Side-chain changes in a nanobody against a Bacillales maltose acetyltransferase domain-containing protein

The starting design is a nanobody (VHH) modelled against a largely helical surface of a maltose acetyltransferase domain-containing protein from Bacillales. All structures and binding outcomes here are computed, and none comes from an experiment.

Target sequence, possibly one domain of the protein: MLTEKEKMLQGAMYNPSDVQLAHDRMISKLMTRRYNNLLEDEVNARCKLIKEIFGTTGEHIHVEANIRVDYGYNIHVGENFYSNHDLTILDGASVTIGDNWMIAPGVKIGNNVVIASGAVVTKDIPDNAVVAGIPATVIRQIK

Starting nanobody: EVQLVESGGGVVQPGGSLRLSCVASRIDFSTLFIAWYRQTPGNQRDWLATIGPRGFEYYADSVKGRFTVSRDNAKNTVYLQMNSLRPEDTALYYCRDVKRGYWGQGTLVTVSS

Numbering runs sequentially along each chain, not by an antibody scheme. In CDR2, binder F56 lies among target R34, A45, K48, L49 and E52, and binder Y58 rests against target L30, M31 and R34. The loop's backbone hydrogen-bonds to target R34 and E52. Binder W47, in the framework, covers target H23, M26, I27 and L30, while CDR3 reaches target K5, Q20, D24 and Y73. Each mutant is made from and compared with the reference, the best design so far.

The first mutant combines F33->L in CDR1 with K99->R in CDR3. Binder F33 contacts target M31 and E52, while K99 lies against target Y73 and has a backbone hydrogen bond to target K5. The pair is predicted to improve binding and becomes the reference. L33 only grazes M31, whereas R99 keeps the lysine's contacts and adds a hydrogen bond to the E52 backbone. Arginine's longer reach may help, but neither change is tested alone.

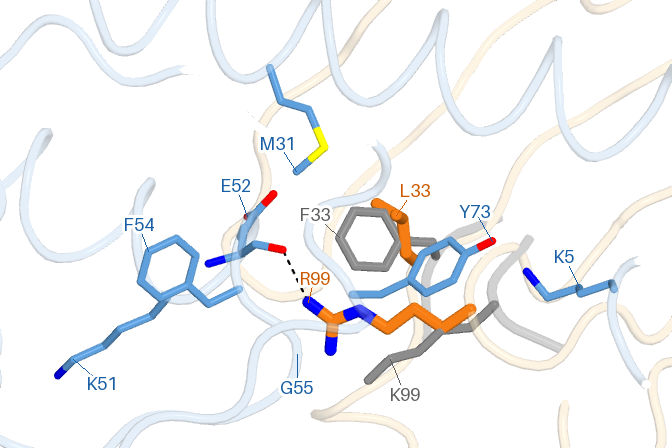
F33->L and K99->R near target K5, M31, E52 and Y73, with old side chains gray, new ones orange and target residues blue. Only one of the repeated predictions is pictured each time, with dashes for its possible hydrogen bonds; the discussion ignores those that don't recur across predictions.

E57->W changes a CDR2 residue that hydrogen-bonds through its backbone to target R34. Predicted affinity decreases sharply, and no reliable bound arrangement emerges. A backbone bond need not depend on the side chain, so the contacts do not explain the loss.

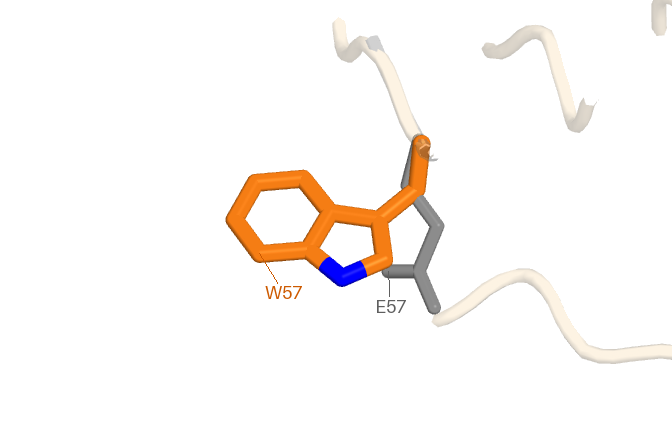
E57->W, with no target residue near enough to be drawn.

Y58->M replaces the CDR2 ring that spans target L30, M31 and R34. The change is computed to be unfavorable. M58 retains only L30, which suggests that a flexible hydrophobic chain cannot cover this stretch of helix as the broad tyrosine does.

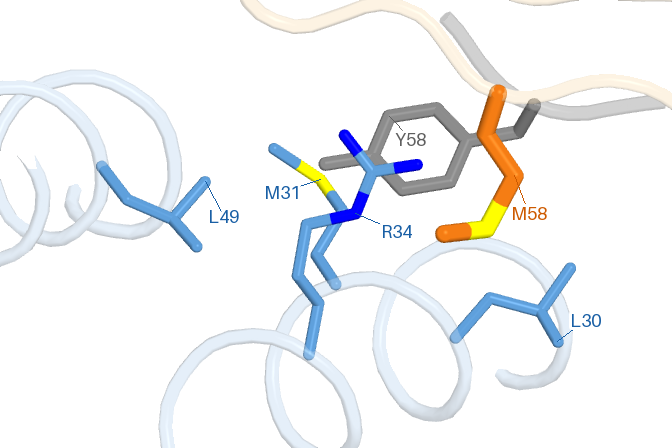
Y58->M beside target L30, M31, R34 and L49.

Y58->N puts a short amide in place of the same tyrosine over target L30, M31 and R34. This is predicted to impair binding. Again only the L30 contact survives, and binder F56 trades target K48 and E52 for M31. Since polar and hydrophobic replacements lose the same contacts at position 58, size and shape probably matter here.

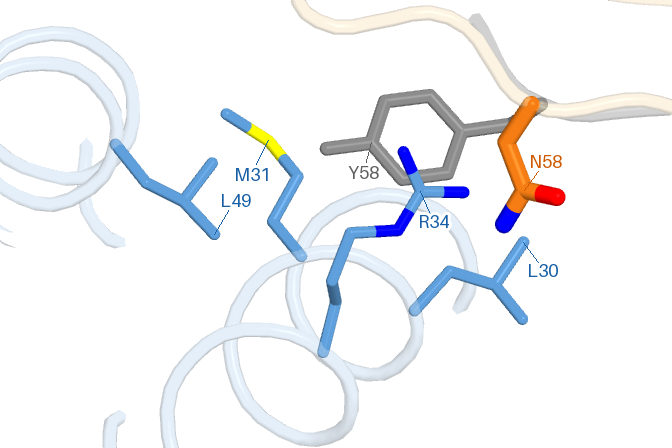
Y58->N beside target L30, M31, R34 and L49.

G101->Y adds a large side chain in CDR3, where glycine only brushes target K5. Predicted affinity decreases. Y101 contacts target K5 and Q20 and hydrogen-bonds to the Q20 backbone and to target D24, but binder R96 loses its salt bridge to D24 and binder W103 leaves Q20. The ring seems to compete for a site its neighbors already serve.

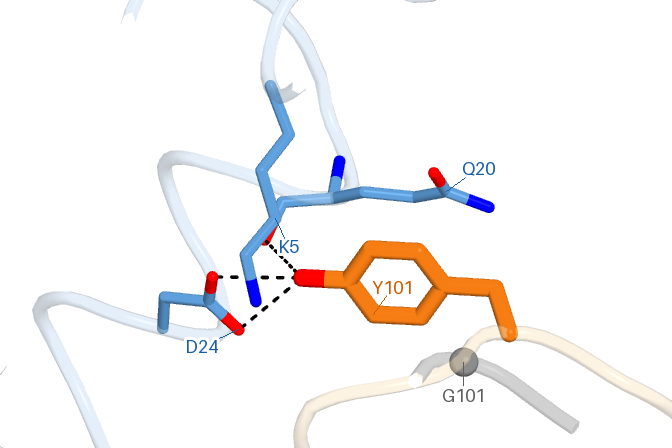
G101->Y near target K5, Q20 and D24, with the old binder laid onto the new pose.

The next mutant pairs F56->S with V98->Q. Binder F56 sits against target R34, K48, L49 and E52, and V98 in CDR3 touches target I27 and makes a backbone hydrogen bond to target K5. The combination is computed to be strongly unfavorable, yielding no dependable model of the complex. Both changes replace hydrophobic surface with polar groups, and either could be responsible.

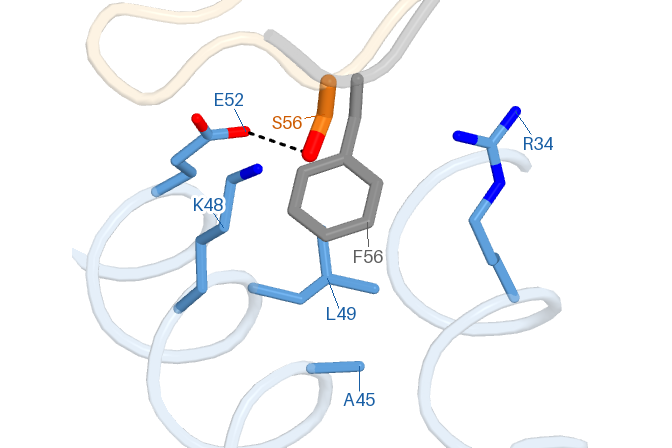
F56->S among target R34, A45, K48, L49 and E52.

R96->G removes a CDR3 side chain that hydrogen-bonds to target Q20 and forms a salt bridge with target D24, close to the like charge of target K5. The removal is predicted to impair binding. G96 makes no lasting contact, and binder W103 loses Q20. Giving up the polar bonds apparently outweighs any relief from repulsion.

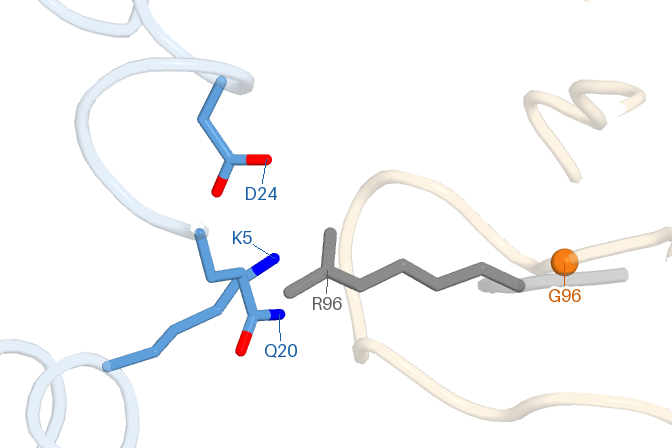
R96->G near target K5, Q20 and D24.

F56->I substitutes a branched aliphatic side chain for the ring lying against target R34, K48, L49 and E52. Predicted affinity decreases greatly, and the nanobody can no longer be placed with confidence. Hydrophobicity alone seems insufficient; a flat ring probably fits better between L49 and the long side chains around it.

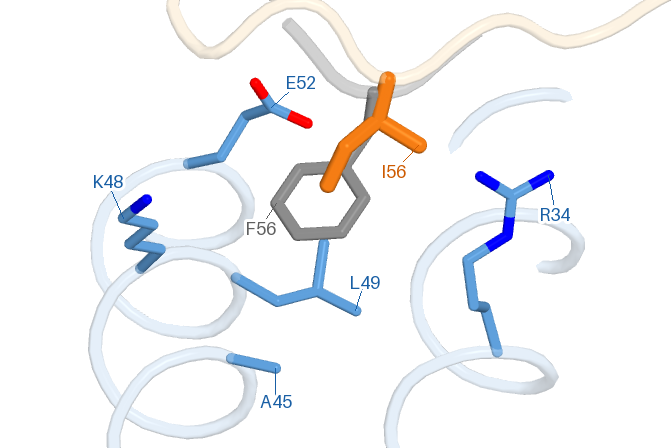
F56->I among target R34, A45, K48, L49 and E52.

P53->D and F56->W come together in CDR2. Both old residues touch target E52, and F56 also meets target R34, K48 and L49. The mutant is computed to be unfavorable. D53 brings a negative charge close to E52, while W56 keeps the ring's contacts except K48. Repulsion is a plausible cause, though the larger ring or the loss of proline's rigidity may contribute.

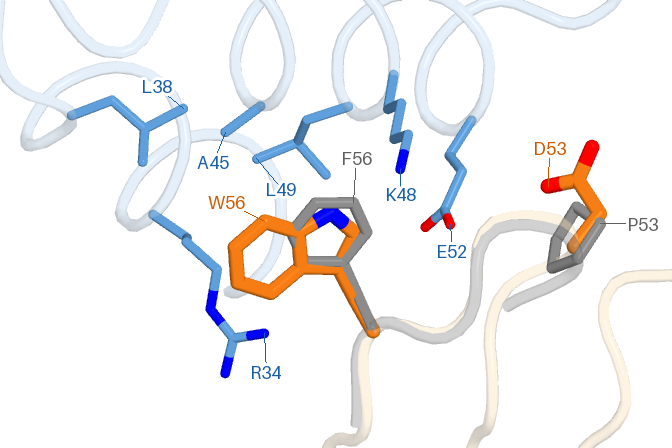
P53->D and F56->W near target R34, K48, L49 and E52.

Another CDR2 pair is R54->S with Y58->V. Binder R54 contacts target K48, K51 and E52, and Y58 covers target L30, M31 and R34. Together the changes are predicted to impair binding. S54 loses K51 and adds a hydrogen bond to E52, while V58 reaches only L30. The reduced coverage echoes the earlier replacements of Y58, although this mutant alone cannot assign the cause.

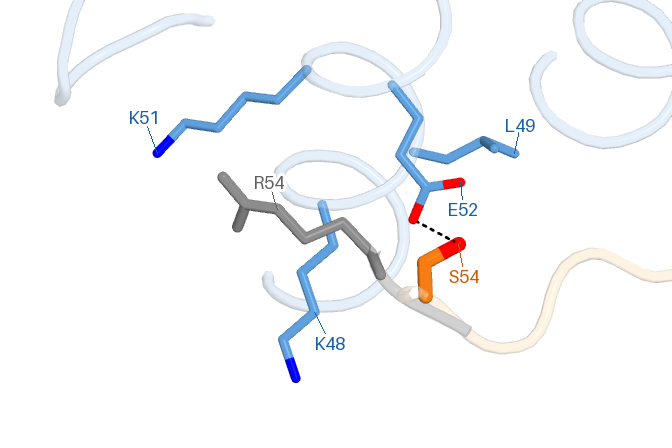
R54->S beside target K48, L49, K51 and E52.

G52->Y introduces a ring at a CDR2 glycine in marginal contact with target E52. The change is computed to be highly unfavorable, leaving no credible bound structure. There may be no room for so large a side chain, or the loop may need glycine's backbone freedom.

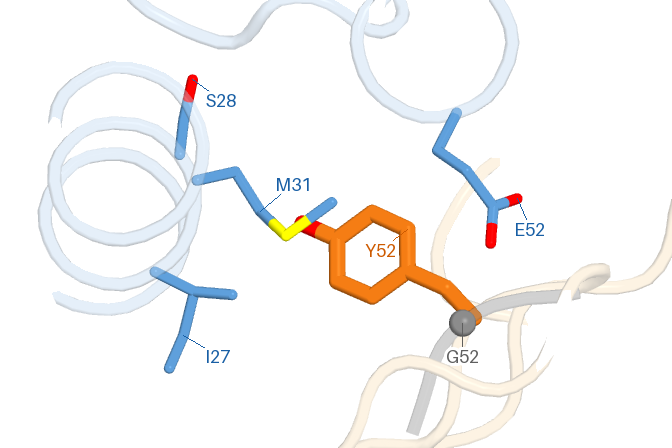
G52->Y near target I27, S28, M31 and E52.

Y58->F and V98->L remove the hydroxyl from the ring over target L30, M31 and R34 and lengthen the residue contacting target K5 and I27. Predicted affinity decreases steeply, and the modelled complex is too uncertain to read contacts from. The hydroxyl, valine's compact shape or both may matter, so an aromatic ring at position 58 cannot be assumed to suffice.

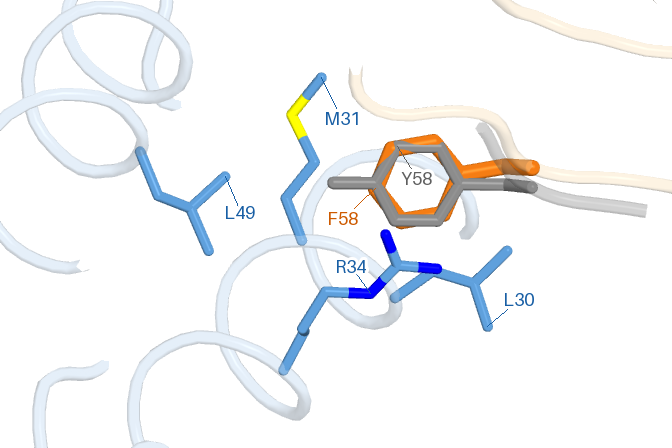
Y58->F beside target L30, M31, R34 and L49.

F56->Y is combined with R100->Y in CDR3. Binder F56 meets target R34, K48, L49 and E52, whereas R100 only skims target K5. This pair is computed to be unfavorable. Y56 keeps the phenylalanine's contacts and Y100 remains peripheral, so the contacts offer no clear explanation.

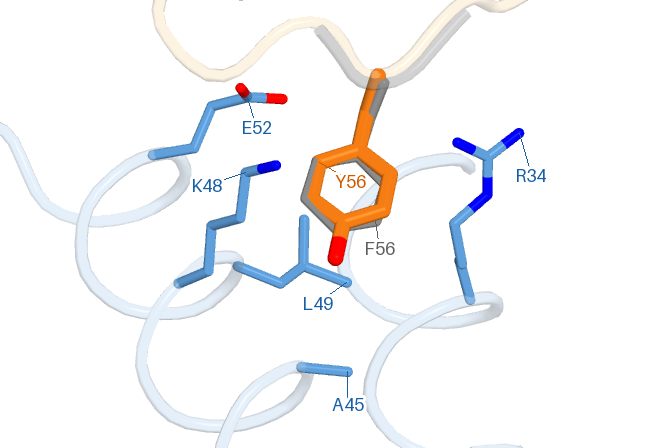
F56->Y among target R34, A45, K48, L49 and E52.

R54->S is next made alone. The arginine lies against target K48, K51 and E52, with a backbone hydrogen bond to E52 and its positive charge near that of K51. Predicted affinity increases, and the mutant becomes the reference. S54 keeps the K48 contact and the backbone bond and adds a hydrogen bond to E52. Binder L33 settles against target M31, and binder R99 gains a bond to the K51 backbone. Serine likely relieves repulsion while giving E52 a partner, and the result points to Y58->V as the liability in the earlier pair.

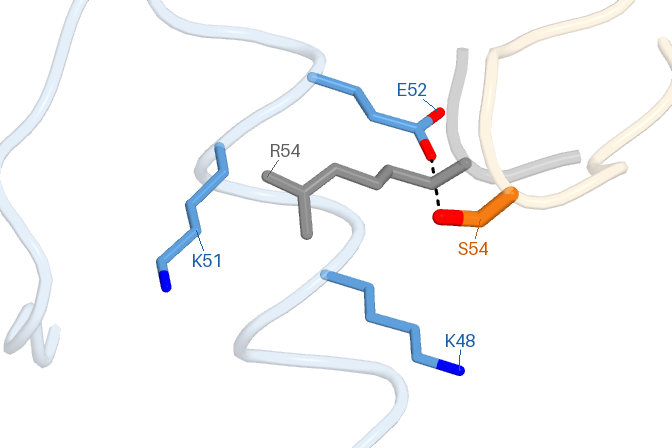
R54->S beside target K48, K51 and E52.

L33->E places an acid where the CDR1 leucine now contacts target M31. It is predicted to impair binding severely. E33 makes only glancing contact with target I27 and M31, and CDR3 loses contacts with target I27, K51 and Y73. These hydrophobic neighbors of position 33 probably offer a carboxylate nothing in return for the water it sheds.

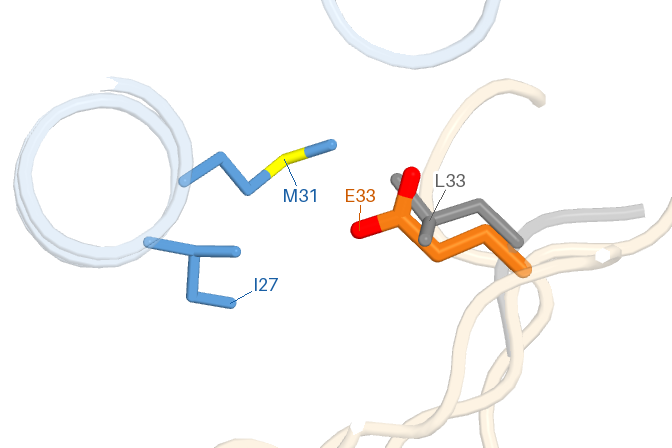
L33->E near target I27 and M31.

R96->Y replaces the arginine that bonds to target Q20 and D24 beside the positive charge of target K5. The change is computed to be favorable and is carried into the reference. Y96 hydrogen-bonds to both K5 and D24 and rests against Q20, which gains a hydrogen bond from binder framework Y37. Taken with the glycine result, this suggests that the site rewards a large hydrogen-bonding side chain, and that a neutral hydroxyl can serve both charges without repelling either.

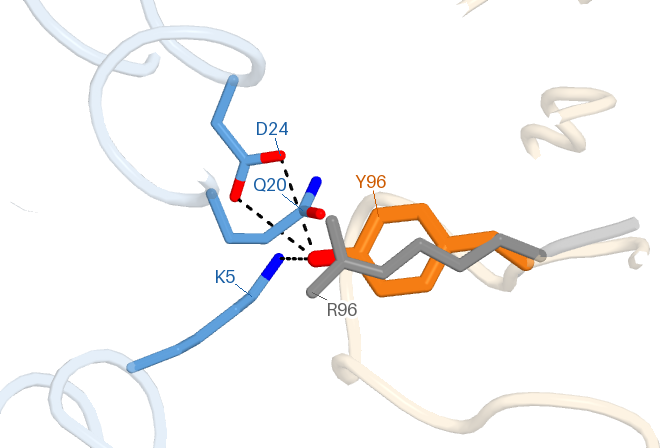
R96->Y near target K5, Q20 and D24.

F56->R is paired with R99->H. In this reference, binder F56 contacts target R34, A45 and L49, while R99 lies against target Y73 and hydrogen-bonds to the backbone of target K51, E52 and F54. Predicted affinity decreases sharply. R56 loses A45 and brings positive charge next to R34, and the shorter H99 keeps Y73 and E52 but misses K51 and F54. Repulsion and lost hydrogen bonds could both contribute, and their effects cannot be separated.

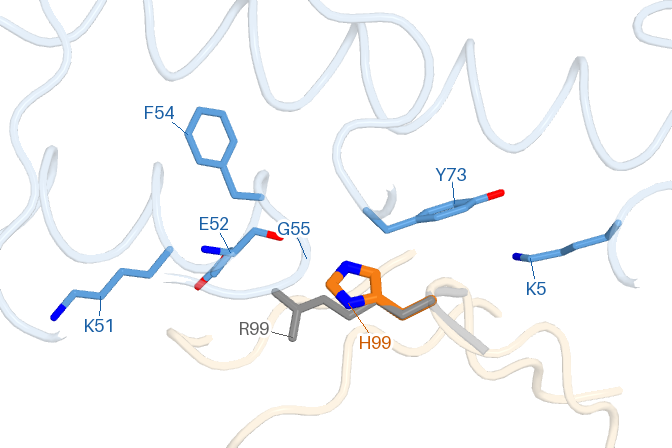
R99->H near target K51, E52, F54 and Y73.

The best design overall carries F33->L, R54->S, R96->Y and K99->R. It is predicted to bind far better than the starting design, with moderate confidence in its modelled interface.

Final nanobody: EVQLVESGGGVVQPGGSLRLSCVASRIDFSTLLIAWYRQTPGNQRDWLATIGPSGFEYYADSVKGRFTVSRDNAKNTVYLQMNSLRPEDTALYYCYDVRRGYWGQGTLVTVSS

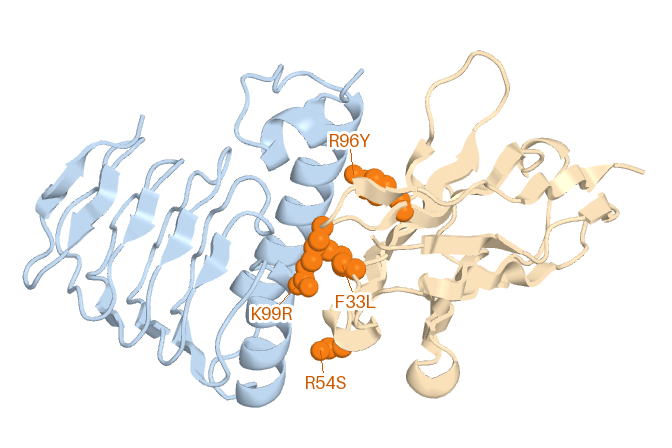
The whole final complex, with the target pale blue, the binder pale orange and side chains that differ from the start as orange spheres.

Against this target, the predictions favor aromatic coverage of the helices. Binder F56 lies on target R34, A45 and L49 and binder Y58 on target L30, M31 and R34, and no mutant replacing either surpasses its reference. Binder W47, which is never varied, extends this surface over target M26, I27 and L30. Beside target M31, binder position 33 does much better with leucine than with an acid.

Around that core, the predictions favor hydrogen-bonding groups suited to the local charge: a small neutral serine at binder position 54 for target E52, tyrosine at 96 between target K5 and D24, and probably a long arginine at 99 for the backbone of target K51, E52 and F54. They disfavor bulky aromatics at binder positions 52, 57 and 101, smaller nonaromatic residues at 56 and 58, and removal of the side chain at 96. Paired changes also suggest, less firmly, keeping binder V98 and avoiding an acid next to target E52 or a positive charge next to target R34.